The starting design is a nanobody that finds no confident position on its target, a DUF4258 domain-containing protein from a Thermoprotei archaeon. Every structure here, and every verdict on whether binding rises, falls or holds, comes from calculation rather than experiment.

Target: MRIIYSLHALERMRQRGIDKKLVTLCIQDSDKSEEIEGVYRCIKKIDNKVIITIYKQENDKFIVITAYLSSRLHKYLG

Starting nanobody: QVQLVETGGGLVQAGGSLRLSCAASGRTFRINGMAWFRQAPGTEREFVALILWDGSTNYADSVKGRFVISRDNDKNMAYLQMNSLKSEDTAIYYCGASRLPSSKLIRSGSGIAYWGQGTQVTVSS

This is the structural model for those sequences.
């Protein structure tokens, strides 16, 4: 799997303390995923929070647009 | 859309081997995950094996060590080598394809976007 990060994504991840391993886990082992016109929102529960990753797929690349954490489990997992 | 065609099913004696093939055709987008599921009469469809684009694999406990999944990304093919076959392996085998890279969602079946028609495997004593 090839994951590419936008400059925006890298800056947000640094500010939020999200490393690339968490993003990889979110994409590769999602608890929930949805797609709208080639843009994916994947959600993974980590401890008491969820990591949310917004990415798109182009051929063999996964381009991360942004990632964030939330404690609002019911909002994202139902 | 994507069409999946399974081949290689048939009748085989216990202890024997079969190789299933799954050909994907249609749209040119990347198929990140290919999987095999099976269903015996009176049961729910169950996961057998999956393989992602990068070659990583996952197997049901009941087939580990006996079955080997592989893929040819250039040909959009997946293969299931089934060795040491048992009567409880008798089922219709379905190929599934996913755009998602998530093994968990593929393994559960919820991430499978396309299914084949299935091929019968019958293992006799």
């Amino acid at each position: 799997m090839r994951i590419i990060y936008s400059l925006h994504a890298l800056e947000r991840m640094r500010q939020r303390g999200i490393d690339k391993k968490l993003v990889t886990l979110c994409i590769q082992d999602s608890d929930k995923s949805e797609e709208i016109e080639g843009v994916y929102r994947c959600i993974k529960k980590i401890d008491n929070k969820v990591i949310i990753t917004i990415y798109k797929q182009e051929n063999d690349k996964f381009i991360v647009i942004t990632a964030y954490l939330s404690s609002r489990l019911h909002k994202y997992l139902g | 859309q994507v069409q999946l065609v399974e081949t290689g099913g048939g009748l085989v004696q216990a202890g024997g081997s079969l190789r299933l093939s799954c050909a994907a055709s249609g749209r040119t987008f990347r198929i990140n995950g290919m999987a095999w599921f099976r269903q015996a009469p009176g049961t729910e469809r169950e996961f057998v094996a999956l393989i992602l684009w990068d070659g990583s694999t996952n197997y049901a406990d009941s087939v580990k060590g006996r079955f080997v999944i592989s893929r040819d990304n250039d040909k959009n093919m997946a293969y299931l080598q089934m060795n040491s076959l048992k009567s409880e392996d008798t089922a219709i085998y379905y190929c599934g394809a996913s755009r998602l890279p998530s093994s968990k969602l593929i393994r559960s079946g919820s991430g499978i976007a396309y299914w084949g028609q299935g091929t019968q495997v019958t293992v006799s004593s």

All mutations are in the nanobody, which is numbered sequentially rather than by an antibody scheme.

## Step 1: Two CDR3 positions

What does P101R + K104I do to the starting design?

It is predicted to bind worse. CDR3 loses a rigid proline and its positive charge moves, but neither version settles on the target, so contacts cannot explain the difference. The starting design stays.

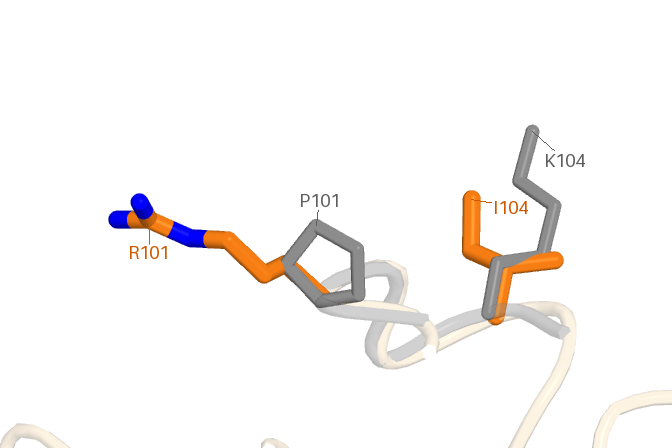
P101R + K104I, with the old binder overlaid on the new pose and no target residue near enough to draw; close-ups show old side chains in gray, new ones in orange and target residues in blue. In every panel, a dashed line is a polar contact in that particular model; the description keeps to bonds found in a majority of the models.

## Step 2: Positions 99 and 100

How does the starting design respond to R99K + L100T in CDR3?

The calculation favors the pair, and both mutations are kept. A defined pose appears, with K99 forming a salt bridge to target E35 and a backbone hydrogen bond to target Y40. T100 only grazes target S33. The charge pairing plausibly helps place the loop, though arginine is also positive and neither mutation is tested alone.

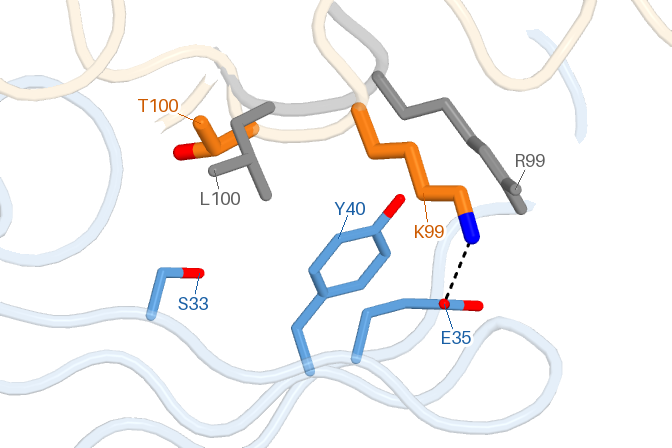
R99K + L100T beside target S33, E35 and Y40.

## Step 3: Two added charges

What follows from F29K in CDR1 with S102E in CDR3 (F29K + S102E)?

The variant is far less likely to bind, by the model, than the best design so far. Previously, F29 made a backbone hydrogen bond to target Q57, while S102 lay against target D29 and S30 and hydrogen-bonded to the S30 backbone. Now the pose is uncertain. Glutamate may be too long for this spot and repelled by target D29, and losing F29 could also unsettle CDR1.

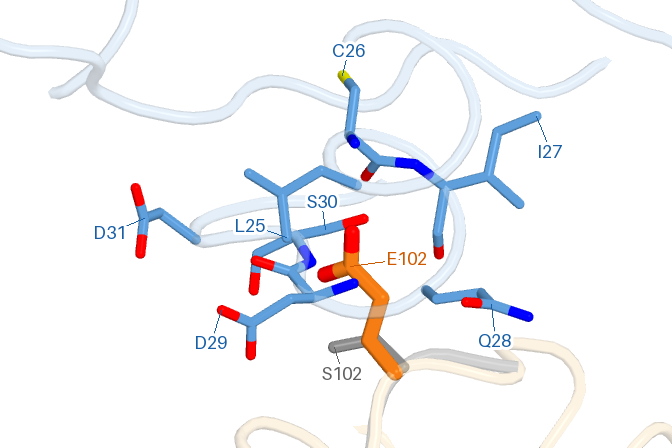
S102E overlaid on the earlier pose, near target L25 through D31.

## Step 4: Larger CDR3 side chains

How does T100F + S103R compare?

It is predicted to bind better and becomes the best design so far. Where threonine hardly reached target S33, F100 rests on target S33, E34 and Y40, suggesting that a broad ring suits this surface. R103 keeps serine's backbone-to-backbone hydrogen bond with target Q28.

Elsewhere, binder R30 gains contact with target Q57 and N59, including a hydrogen bond to the N59 backbone, while binder K104 loses a salt bridge to target D29.

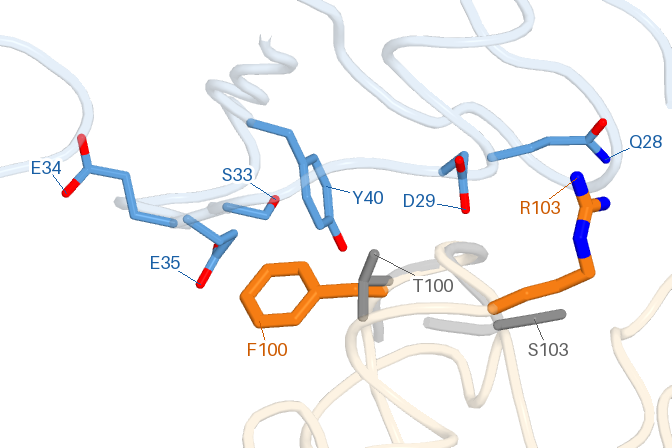
T100F + S103R among target Q28, D29, S33, E34, E35 and Y40.

## Step 5: Moving an arginine

R30F + S102R removes an arginine from CDR1 and adds one to CDR3; what results?

The calculation strongly disfavors it. No reliable pose remains to replace the contacts of R30 with target Q57 and N59, or of S102 with target S30. Position 102 has now fared badly with long side chains of either charge, which hints at limited room, although R30F may contribute.

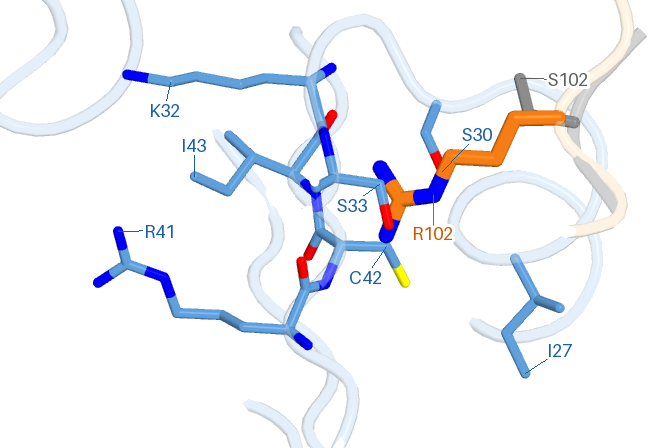
S102R overlaid on the earlier pose, with target residues including I27, S30, K32 and S33.

## Step 6: The charge of CDR3

What happens when S102E + K104I makes CDR3 more negative?

Predicted binding is much worse, and the nanobody has no clear placement. K104 had contacted target D29 and D31, forming a salt bridge with D31 despite the nearby positive target K44. Removing that lysine while replacing the hydrogen-bonding S102 with an acid probably mismatches this acidic stretch.

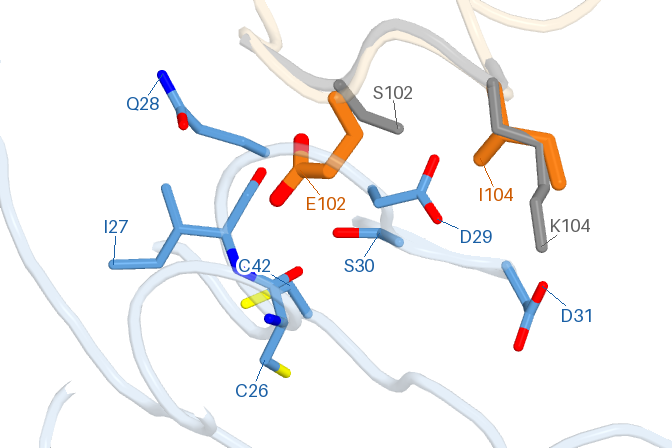
S102E + K104I overlaid on the earlier pose, near target C26 through D31 and C42.

## Step 7: CDR2 and CDR3 together

How does D54V + K99H fare?

It is far inferior by the score, with no dependable pose. D54, in CDR2, had only brushed target M1 and Q28, whereas K99 lay against target E35 and Y40 and paired its charge with E35. Histidine is shorter and mostly neutral, so losing that salt bridge is a likely cause.

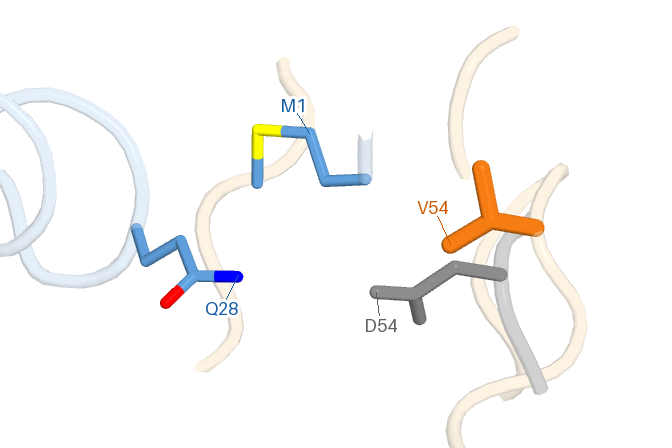
D54V beside target M1 and Q28.

## Step 8: An acid and a ring

What is the effect of N32D + K104F, in CDR1 and CDR3?

It is computed to be highly unfavorable, leaving the pose unresolved. N32 had hydrogen-bonded to target Q57, and aspartate changes both its charge and its bonding options. Phenylalanine cannot replace the K104 salt bridge to target D31. Either change could be responsible.

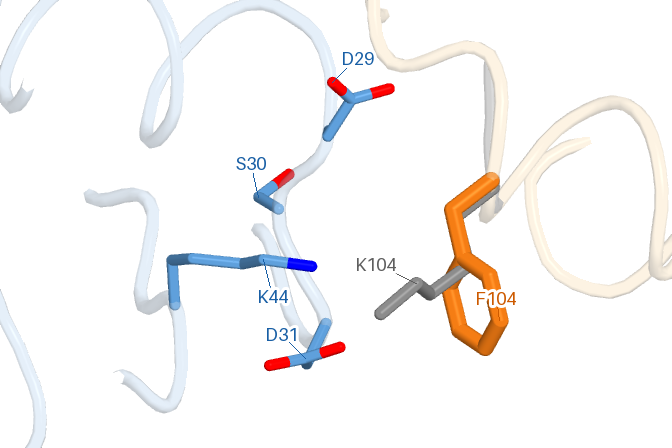
K104F near target D29, S30, D31 and K44.

## Step 9: Positions 30 and 54

Where does R30I + D54E stand?

It is predicted to bind worse, though it keeps a pose. The longer E54 goes from a glancing touch to lying against target M1 and hydrogen-bonding to target Q28. However, I30 scarcely reaches target Q57 and gives up arginine's contacts with target N59, while binder K99 loses contact with target Y40. These losses apparently outweigh the gain.

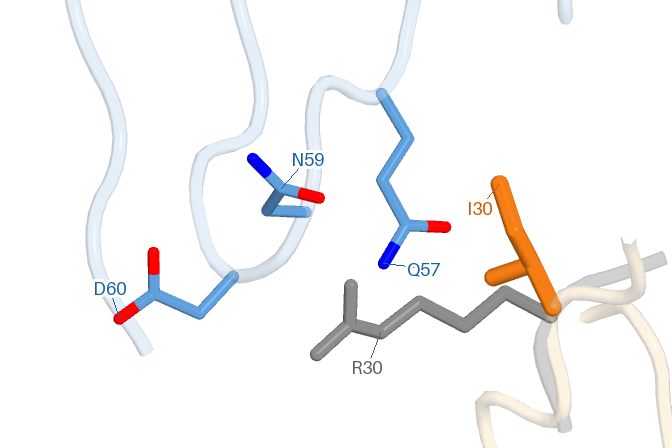
R30I beside target Q57, N59 and D60.

## Step 10: Neighbors in CDR3

What comes of S102T + R103H?

The calculation disfavors it by a wide margin, and the placement becomes uncertain. Both original residues had hydrogen-bonded to the target backbone, S102 at S30 and R103 at Q28. Threonine retains a hydroxyl, but its extra methyl may crowd a close fit. Histidine's share of the effect is unknown.

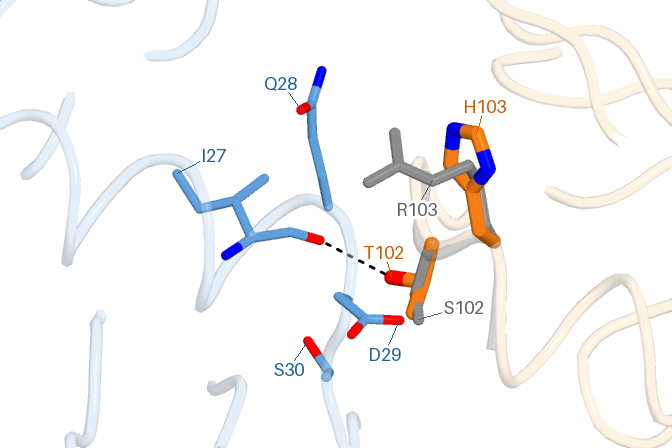
S102T + R103H alongside target I27, Q28, D29 and S30.

## Step 11: Polar replacements

How does the model judge N32E + K104T?

The variant is much less likely to bind. Without a settled pose, neither the N32 hydrogen bond to target Q57 nor the K104 salt bridge to target D31 has a visible substitute. As in steps 6 and 8, an acid is added and a lysine removed, a probable disadvantage against an acidic site.

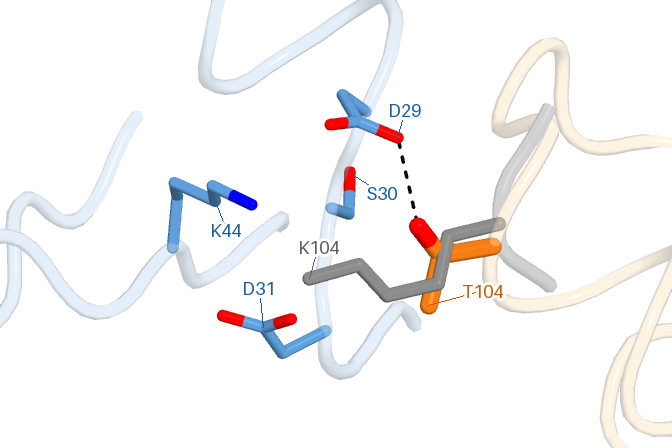
K104T near target D29, S30, D31 and K44.

## Step 12: Positions 54 and 103

What does D54V do when paired with R103N (D54V + R103N)?

The pair is inferior by the score, but the pose survives. V54 rests on target M1 and no longer brushes target Q28. N103 keeps the backbone-to-backbone bond with Q28 and adds another hydrogen bond to that backbone. Binder P101 gains target Y55, while binder K99 loses target Y40.

These contacts do not clearly explain the decline. Since V54 is compatible with a pose, suspicion in step 7 falls more on K99H.

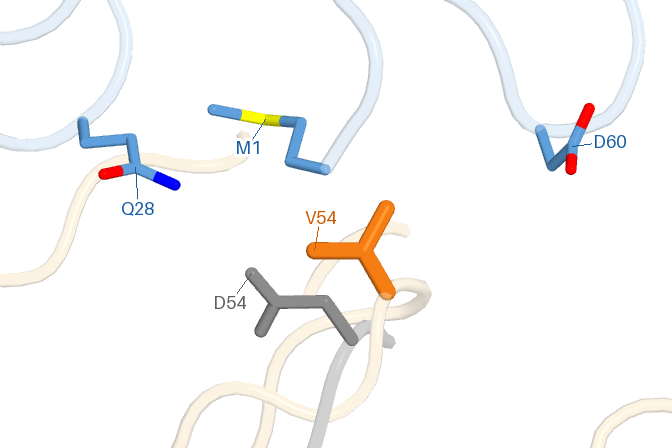
D54V with target M1, Q28 and D60.

## Step 13: Two acids

What if R30E + F100D puts acids in CDR1 and CDR3?

The change is computed to be strongly unfavorable, and no firm pose emerges. E30 reverses the charge of a residue that contacted target Q57 and N59, close to D60. D100 replaces the ring on target S33, E34 and Y40 with a small acid. Repulsion and lost packing are both plausible.

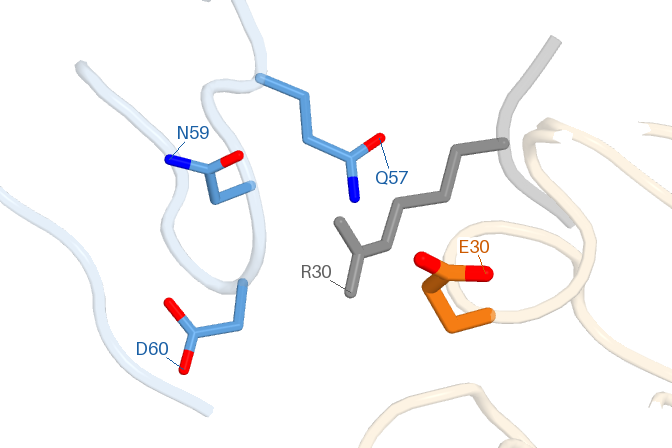
R30E overlaid on the earlier pose, near target Q57, N59 and D60.

## Step 14: Two leucines

How does F100L + P101L perform in CDR3?

It is predicted to bind far worse, with no well-defined pose. F100 had covered target S33, E34 and Y40, and P101 had nestled against target M1, I27 and F62. Leucine is hydrophobic too, but has neither a flat ring nor proline's backbone restraint, so shape probably matters here.

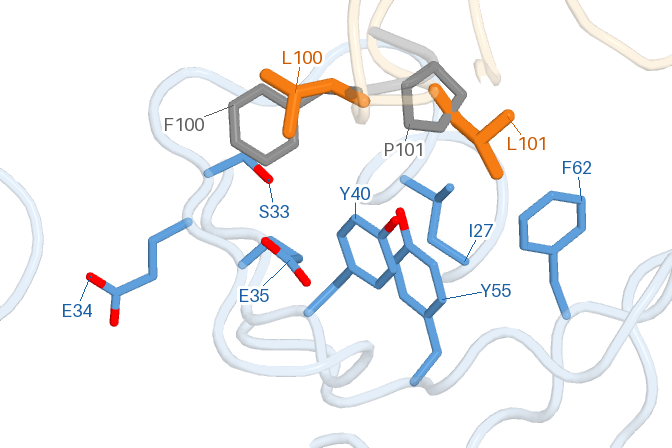
F100L + P101L among target I27, S33, E34, E35, Y40, Y55 and F62.

## Step 15: A ring and a longer base

What does the calculation make of N32F + K104R?

It disfavors the pair, although a pose remains. R104 forms salt bridges with both target D29 and D31, where lysine bridged only D31, and is still near target K44. F32 loses asparagine's hydrogen bond to target Q57 and makes no lasting contact.

Binder R30 leaves target Q57 and N59, while binder I31 gains target D60 and binder L52 and W53 gain target Q28. This mixed exchange does not identify the cause.

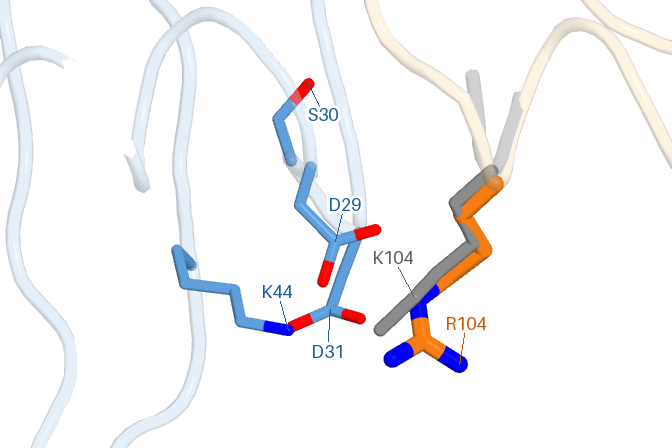
K104R beside target D29, S30, D31 and K44.

## Step 16: Within CDR1

What is the result of N32Q + M34I?

It is predicted to bind far better, and both mutations are kept. Q32 gives up the hydrogen bond to target Q57, and neither it nor I34 steadily touches the target; M34 did not either. Binder R30 moves from target Q57 and N59 to D60, while binder I31 gains target Q57 and D60.

The benefit may come indirectly from reshaping CDR1. Step 15 shows a partly similar shift with the opposite outcome, however, so contacts alone do not explain it, and neither mutation can take sole credit.

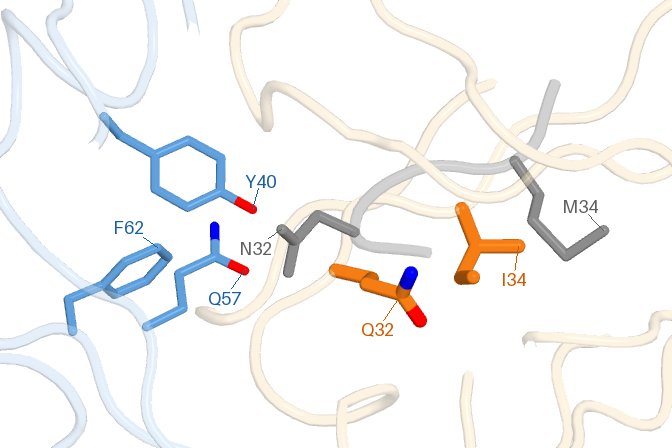
N32Q + M34I with target Y40, Q57 and F62.

## What the target wants

The best design overall comes from step 16. It carries N32Q + M34I + R99K + T100F + S103R, with position 100 having begun as leucine. It has a confident modelled interface and is predicted to bind far better than the start.

Final nanobody: QVQLVETGGGLVQAGGSLRLSCAASGRTFRIQGIAWFRQAPGTEREFVALILWDGSTNYADSVKGRFVISRDNDKNMAYLQMNSLKSEDTAIYYCGASKFPSRKLIRSGSGIAYWGQGTQVTVSS

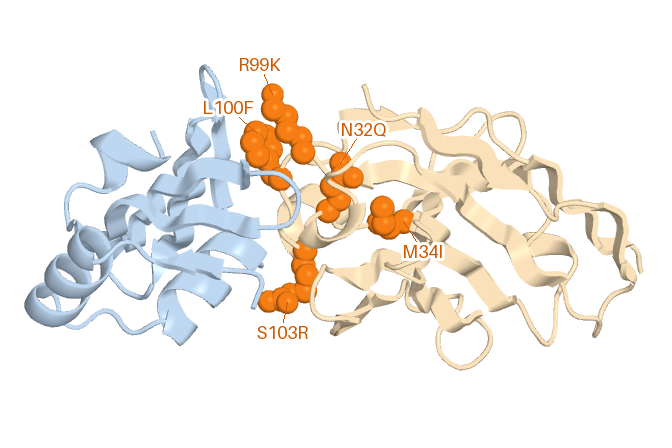
The final complex, with the target pale blue, the binder pale orange and side chains that differ from the start as orange spheres.

The predictions favor a CDR3 that matches the target's acidic stretch from D29 to E35. That means lysines at 99 and 104 for target E35 and D31, an aromatic ring at 100 over target S33 to E35 and Y40, and proline at 101 against target F62. A small serine at 102 bonds to the target S30 backbone, R103 pairs backbones with target Q28, and L105 rests on target K32.

The other loops complete the modelled interface. In CDR1, R30 lies against target D60 and R2, despite sharing the latter's charge, and hydrophobic I31 contacts target Q57 and D60 to F62. Q32 and I34 are favored together, probably as support. In CDR2, W53 covers target R2, I27, Q28 and F62, while L52 touches Q28 and D54 hydrogen-bonds to it.

The predictions argue against added acids at 30, 32, 100 or 102, anything larger than serine at 102, neutral replacements for either lysine, and leucines at 100 and 101. Every mutation was tested in a pair, so these preferences for single positions remain inferences.